The binder covered a surface on a DUF4160 domain-containing protein from unclassified Boseongicola where a strand bearing acidic and hydrophobic side chains ran through a loop into an arginine-bearing helix. All structures and binding effects described here were predicted by computation, and none was measured in a laboratory.

Target sequence: MPTIHRARGFRFVIYFNDHMPVHVHAIAGPEMARITLEDPDGDTVIEFATDGISPRELRWLRKEVADHRDKIFWEWSRIHGDRNQEETD

Starting 90-residue minibinder: MSEEEKIVERLIEKAKKEGDKQAARALKNLLKLMKVQDKISLEFAKRVISTLKSSGSPLAEALSQLIEESQGKRKVYSVEEVAKKLKKYQ

Folding the sequences together gives this model.
Amino acid sequence: MPTIHRARGFRFVIYFNDHMPVHVHAIAGPEMARITLEDPDGDTVIEFATDGISPRELRWLRKEVADHRDKIFWEWSRIHGDRNQEETD
Amino acid sequence: MSEEEKIVERLIEKAKKEGDKQAARALKNLLKLMKVQDKISLEFAKRVISTLKSSGSPLAEALSQLIEESQGKRKVYSVEEVAKKLKKYQ
């Protein structure tokens, strides 16, 4: 499962064979937050987070995901796209 | 602190007094998200409802009504709507 970004001890991961809407998992040791990139307004919404992530960290995670929105969408499309990966298009 | 957050805090205290640790934990997780965003996802709401059902809390039905009113078609709910469903149990 590809790590598409790292910051402040979190790995931001997009899982293979995952479902819409676009989301990323932010992982730091035993802690995890699932963060969804909502369409059409592009809002970022924390869908779930483990107990050990503080509200301050959650606010930062929302901002970090929002700040890297274009990369996350590009990586999501690359991982889950059906365009026969790079060779045809 | 918002009025919505105050409602959930009172429900957490009530669950703790009743010894309902599962309900208290689910409500604490709800409160934590309410402190950082003004929306609650359908998927998170379902997780809270599931936990509340397993503990036998009447709050499960209250939140289920919110989802049923939209026939499950809404993916996101406002914090205000969620708190409104819980208000009468505080």

Each round mutated the parent, meaning the best design up to that point. Round 1 tested K35Q+Q37E+K39Y. The binder's Lys35 backbone had hydrogen-bonded to target Arg59, and its Lys39 had formed a salt bridge with target Asp43. Binder Gln37 had hydrogen-bonded to the backbone of target Ile46 and rested against that residue and Arg62. The variant was predicted to bind far worse. It had no reliable placement, possibly because it gave up a salt bridge and added negative charge beside an acidic strand.

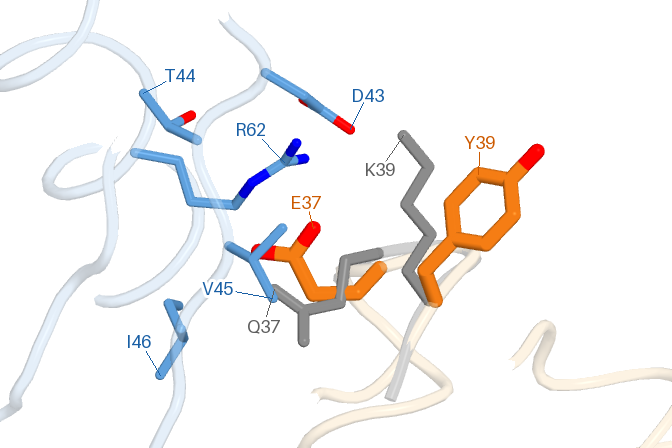
Q37E+K39Y overlaid on the parent's pose near target Asp43, Ile46 and Arg62, with old side chains gray, new ones orange and target residues blue. The close-ups each come from a single predicted structure, whose polar contacts are dashed; the discussion ignores those that don't recur across predictions.

Round 2 tested Q22E+E43R. Binder Gln22 had made no steady contact, while Glu43, in helix 3, had lain near target Glu47. The variant was predicted to associate more readily and became the parent. Arg43 lay against target Arg34 despite their shared charge, and binder Val76 gained contact with target Asp39. Relief of repulsion between the glutamates may have helped, although neither mutation was tested alone.

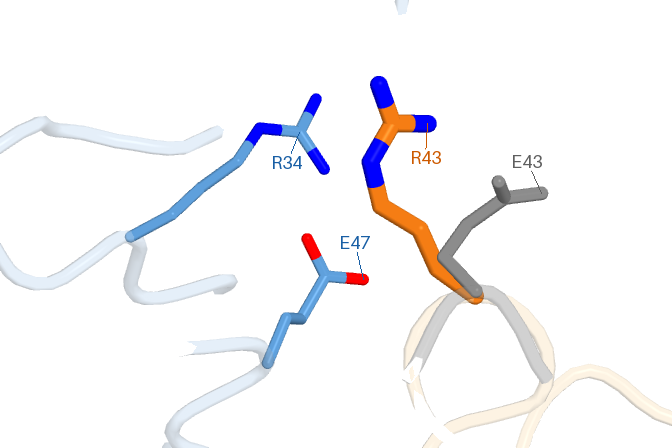
E43R with target Arg34 and Glu47.

Round 3, N29A+Q37R, replaced an asparagine that grazed target Asp51 and the loop glutamine bonded to target Ile46. Computed affinity fell sharply. No dependable pose emerged, perhaps because arginine could not reproduce glutamine's hydrogen-bond geometry.

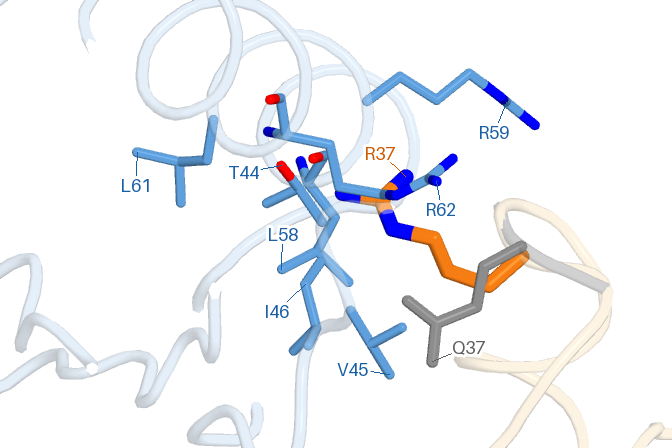
Q37R overlaid on the parent's pose near target Ile46 and Arg62.

Round 4, V36I+Q37Y, altered the same glutamine and binder Val36, which had nestled against target Pro55, Leu58 and Arg59 and bonded through its backbone to target Arg62. The binder was expected to hold on far more loosely than the parent. Its position was unresolved, and the larger side chains may have crowded the site.

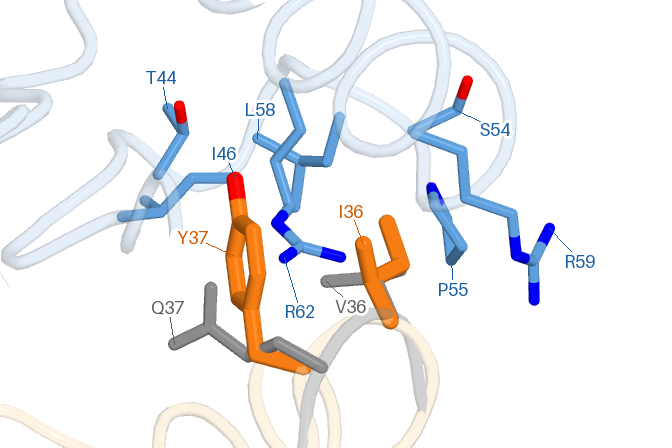
V36I+Q37Y overlaid on the parent's pose near target Ile46, Pro55 and Leu58.

Round 5 tested F44H+S54K in helix 3, where Phe44 had leaned on target Glu47 and binder Ser54 had lacked a steady partner. In the predictions it performed about like the parent, which was retained. His44 only brushed target Glu47, but binder Ser41 and Arg43 gained polar contacts with that residue, as did binder Asn29 with target Asp51. These gains may have offset lost packing.

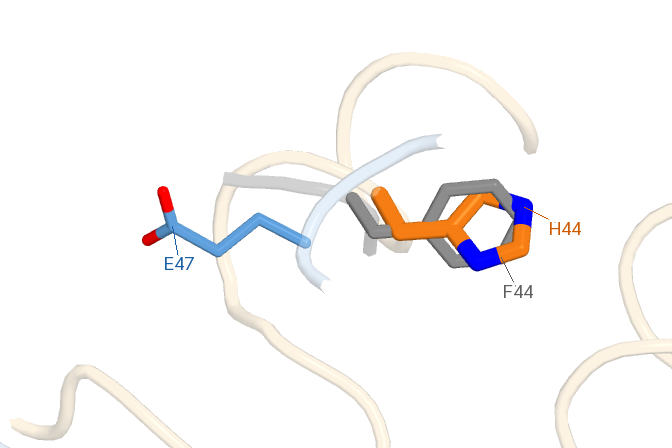
F44H with target Glu47.

Round 6 tested V36E+D38F+K39E. Binder Val36 had met the target helix, Asp38 had sat near target Asp43, and Lys39 in this parent had formed salt bridges with target Asp39, Asp41 and Asp43. Modelled binding was far worse. No convincing complex formed, plausibly because one glutamate faced a hydrophobic patch and the other an acidic cluster.

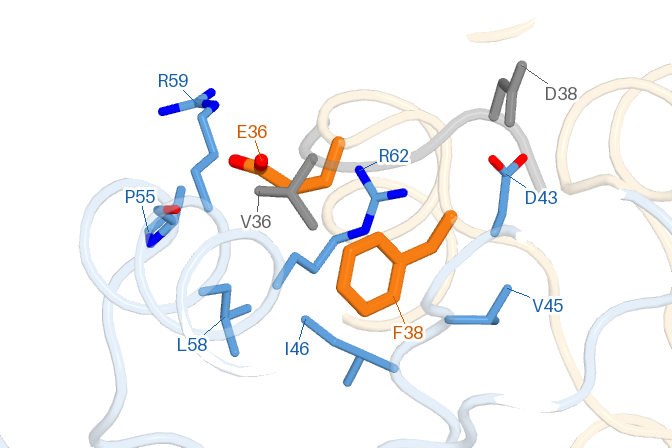
V36E+D38F overlaid on the parent's pose near target Asp43, Pro55 and Leu58.

Round 7, K35E+V36I, changed two helix 2 residues whose backbones had bonded to target Arg59 and Arg62, respectively. The variant was predicted to associate less readily than the parent. Ile36 kept valine's contacts and reached target Ile46, but Glu35 lost the hydrogen bond, and binder Lys39 lost its bridge to target Asp39. The extra packing apparently did not compensate.

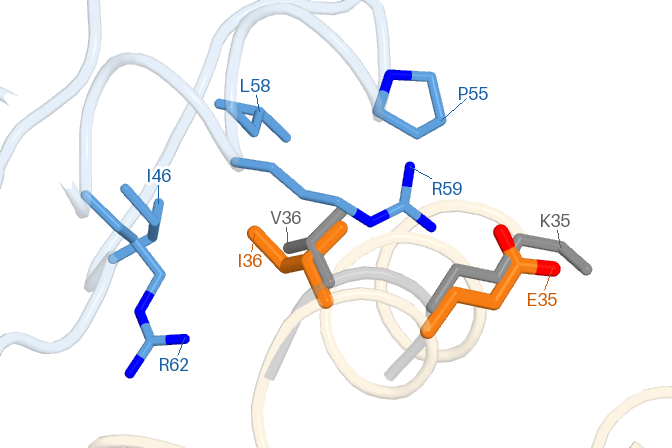
K35E+V36I with target Ile46, Pro55 and Arg59.

Round 8 tested Q37L+S41H+V76R. Binder Gln37 had bonded to target Ile46, Ser41 had touched target Glu47, and Val76 had met target Asp39 and Pro40. Predicted affinity dropped steeply, and the binder could not be placed reliably. Leucine's inability to form a side-chain hydrogen bond was one possible cause.

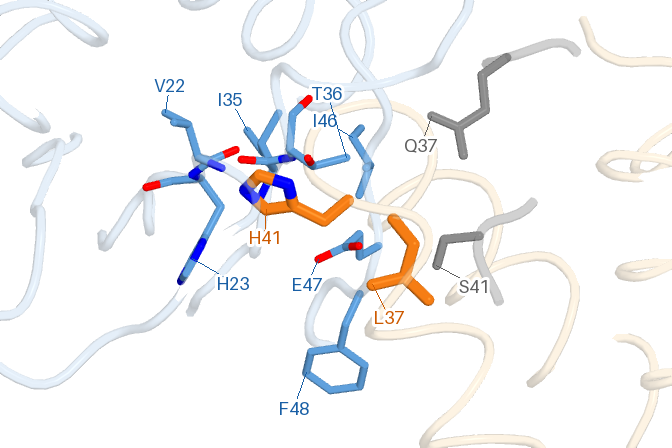
Q37L+S41H overlaid on the parent's pose near target Ile46, Glu47 and Phe48.

Round 9, V36E+Q37W, replaced the binder pair spanning the target's helix and strand. The modelled hold was far looser than the parent's. No clear binding mode remained, consistent with a cost for burying charge or fitting a bulky ring.

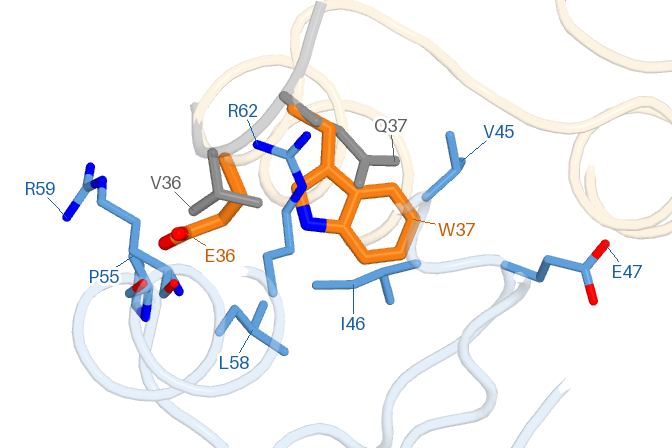
V36E+Q37W overlaid on the parent's pose near target Ile46, Leu58 and Arg62.

Round 10, N29H+K39H+S41L, changed residues that had, respectively, grazed target Asp51, paired with the acidic cluster and touched target Glu47. The variant was predicted to underperform the parent by a wide margin. Its orientation was uncertain, and histidine, being mostly neutral, probably substituted poorly for lysine.

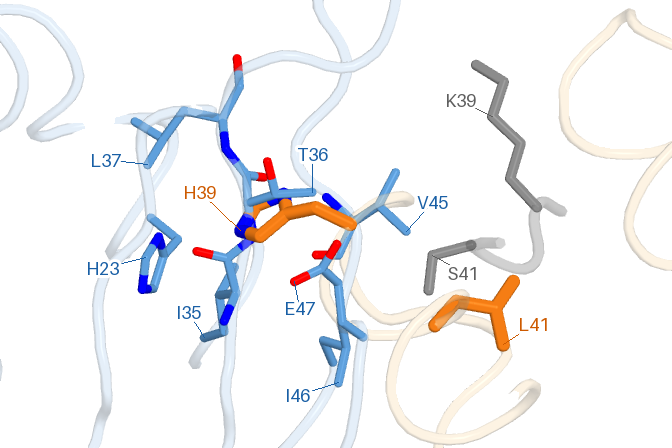
K39H+S41L overlaid on the parent's pose near target Val45, Ile46 and Glu47.

Round 11 tested Q37L+R47I+K75N. Binder Gln37 had engaged target Ile46, Arg47 had lain against target Phe48, and Lys75 had made no steady contact. Binding was expected to be far worse. No trustworthy pose was found, as with the earlier Leu37 variant, although losing Arg47 may also have mattered.

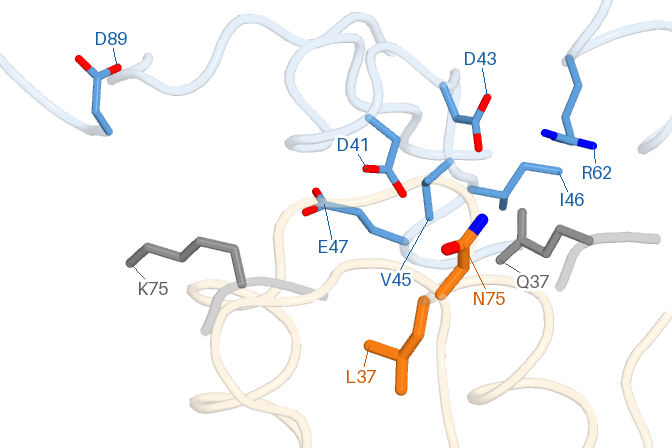
Q37L+K75N overlaid on the parent's pose near target Asp43, Ile46 and Arg62.

Round 12 tested K32T+K39H. Binder Lys32 had hydrogen-bonded to the backbones of target Asp51 and Ile53 and stretched along Ser54, Pro55 and Leu58, while binder Lys39 had engaged the acidic cluster. The variant was computed to associate far less readily. Thr32 only skimmed target Leu58, and His39 scarcely reached target Asp43 and Val45. Lysine's length and charge probably mattered at one or both sites.

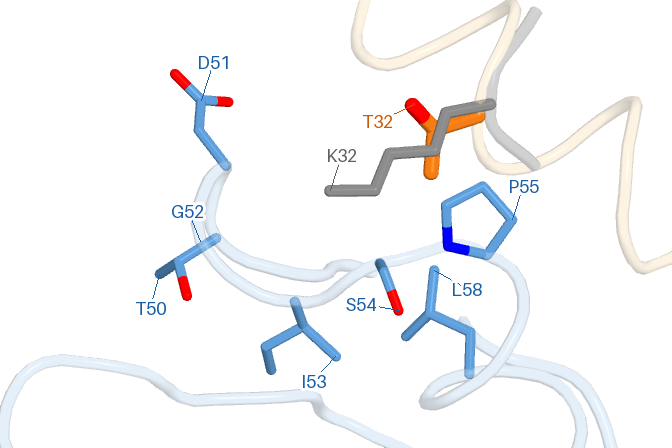
K32T with target Asp51, Ile53, Pro55 and Leu58.

Round 13, S41Y+K75Q, replaced the strand serine beside target Glu47 and a loop lysine without a steady partner. Predicted affinity moved far downward, leaving no well-defined complex. Crowding by tyrosine seemed the likelier cause, though it was not isolated.

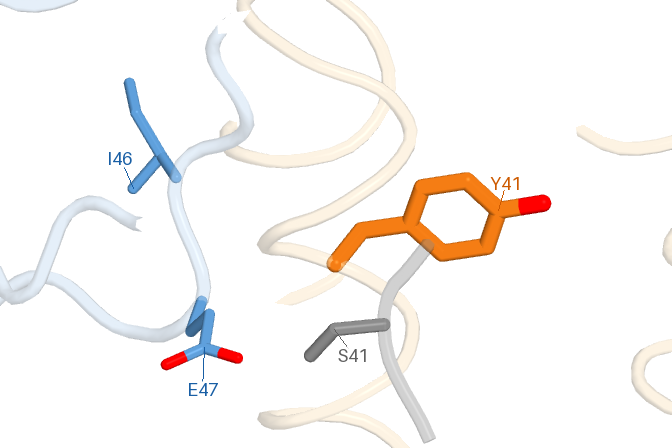
S41Y overlaid on the parent's pose near target Ile46 and Glu47.

Round 14 tested L33F+R43L. Binder Leu33 had rested on target Ile46, and Arg43 on target Arg34. The binder was predicted to hold on more loosely than the parent. Phe33 additionally reached target Phe48, but Leu43 left target Arg34, and binder Lys39 lost its bridges to target Asp39 and Asp41. The larger ring may have shifted the binder.

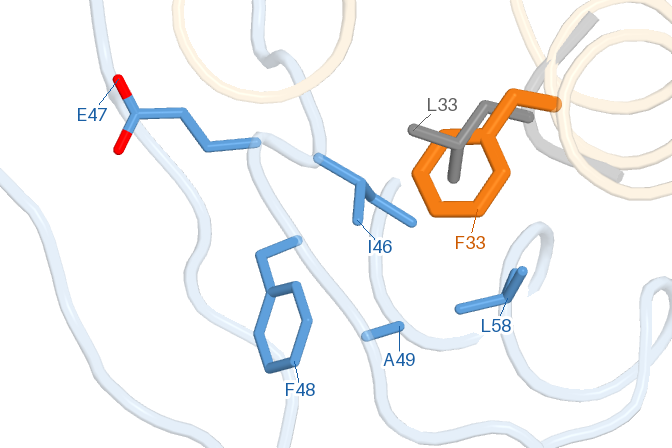
L33F with target Ile46, Phe48 and Leu58.

Round 15 tested R25V+L33V+K35M along helix 2. Arg25 had formed a salt bridge with target Asp51, Leu33 had touched target Ile46, and Lys35 had bonded to target Arg59. The variant greatly underperformed the parent in the predictions. Val25 lost the bridge, whereas Val33 still met target Ile46, and Met35 kept the backbone bond and added contact with target Pro55. The lost charge pair or the smaller side chain at position 33 could have been responsible.

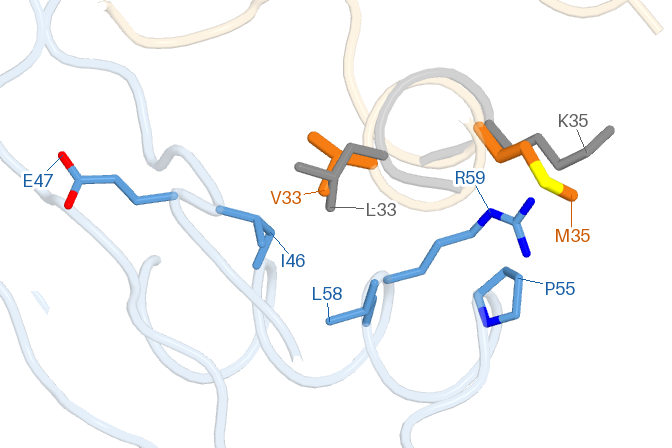
L33V+K35M with target Ile46, Pro55 and Arg59.

Round 16, Q37N+R43L, changed the binder residues contacting target Ile46 and Arg34. Predicted binding was far worse, with no credible placement. Because the other R43L variant had kept its pose, the likelier explanation was that asparagine's amide fell short of the target backbone.

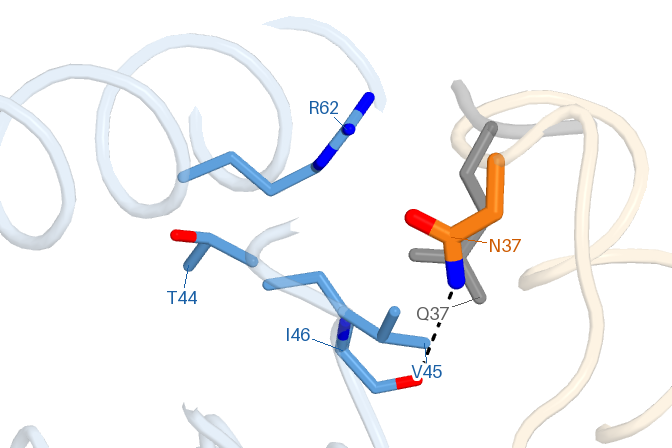
Q37N overlaid on the parent's pose near target Ile46 and Arg62.

Round 17 tested K35M+Q65E+V76T. Binder Lys35 had bonded to target Arg59, Gln65 had lacked steady contact, and Val76 had touched target Asp39 and Pro40. The variant was predicted to associate more readily and became the parent. Met35 kept the backbone bond and settled against target Pro55, Thr76 only grazed target Glu38, and binder Lys39 gained packing against target Asp43, while some packing elsewhere was lost. Methionine's nonpolar chain plausibly suited the proline ring, but its contribution was not isolated, and it had not rescued round 15.

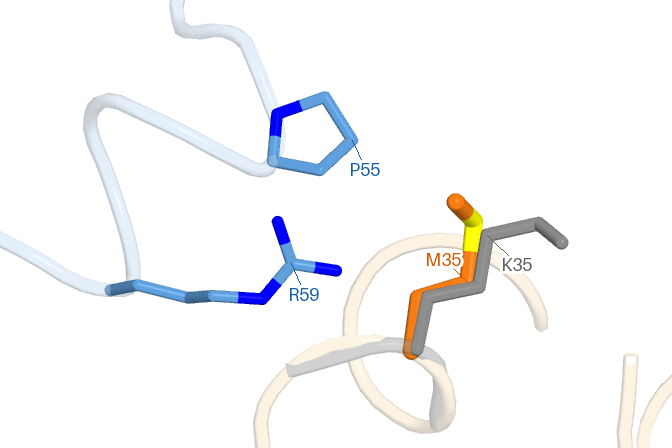
K35M with target Pro55 and Arg59.

The best design overall carried Q22E+K35M+E43R+Q65E+V76T. It was predicted to bind better than the starting design, through a confidently modelled interface.

Final sequence: MSEEEKIVERLIEKAKKEGDKEAARALKNLLKLMMVQDKISLRFAKRVISTLKSSGSPLAEALSELIEESQGKRKTYSVEEVAKKLKKYQ

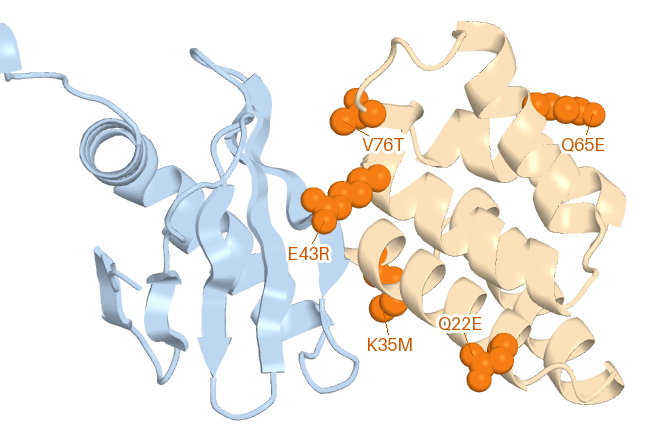
The whole final complex, with the target pale blue, the binder pale orange and side chains that differ from the start as orange spheres.

Since mutations always came in groups, the preferences at single positions remained inferences. The predictions most consistently favored glutamine at binder position 37, reaching the backbone of target Ile46, as every variant that replaced it lost a reliable pose. They also favored long, positive side chains on the binder: Arg25 at target Asp51, Lys32 along the target loop's backbone and Lys39 among the acidic residues around target Asp43. Moderately sized nonpolar residues, Leu33, Met35 and Val36, suited the patch formed by target Ile46, Pro55 and Leu58, flanked by a small Ser41 beside target Glu47 and Arg47 against target Phe48. The predictions disfavored acidic residues at binder positions 36 and 39, and possibly 43, along with added bulk at 33, 36 or 41, even where it brought new hydrophobic contact.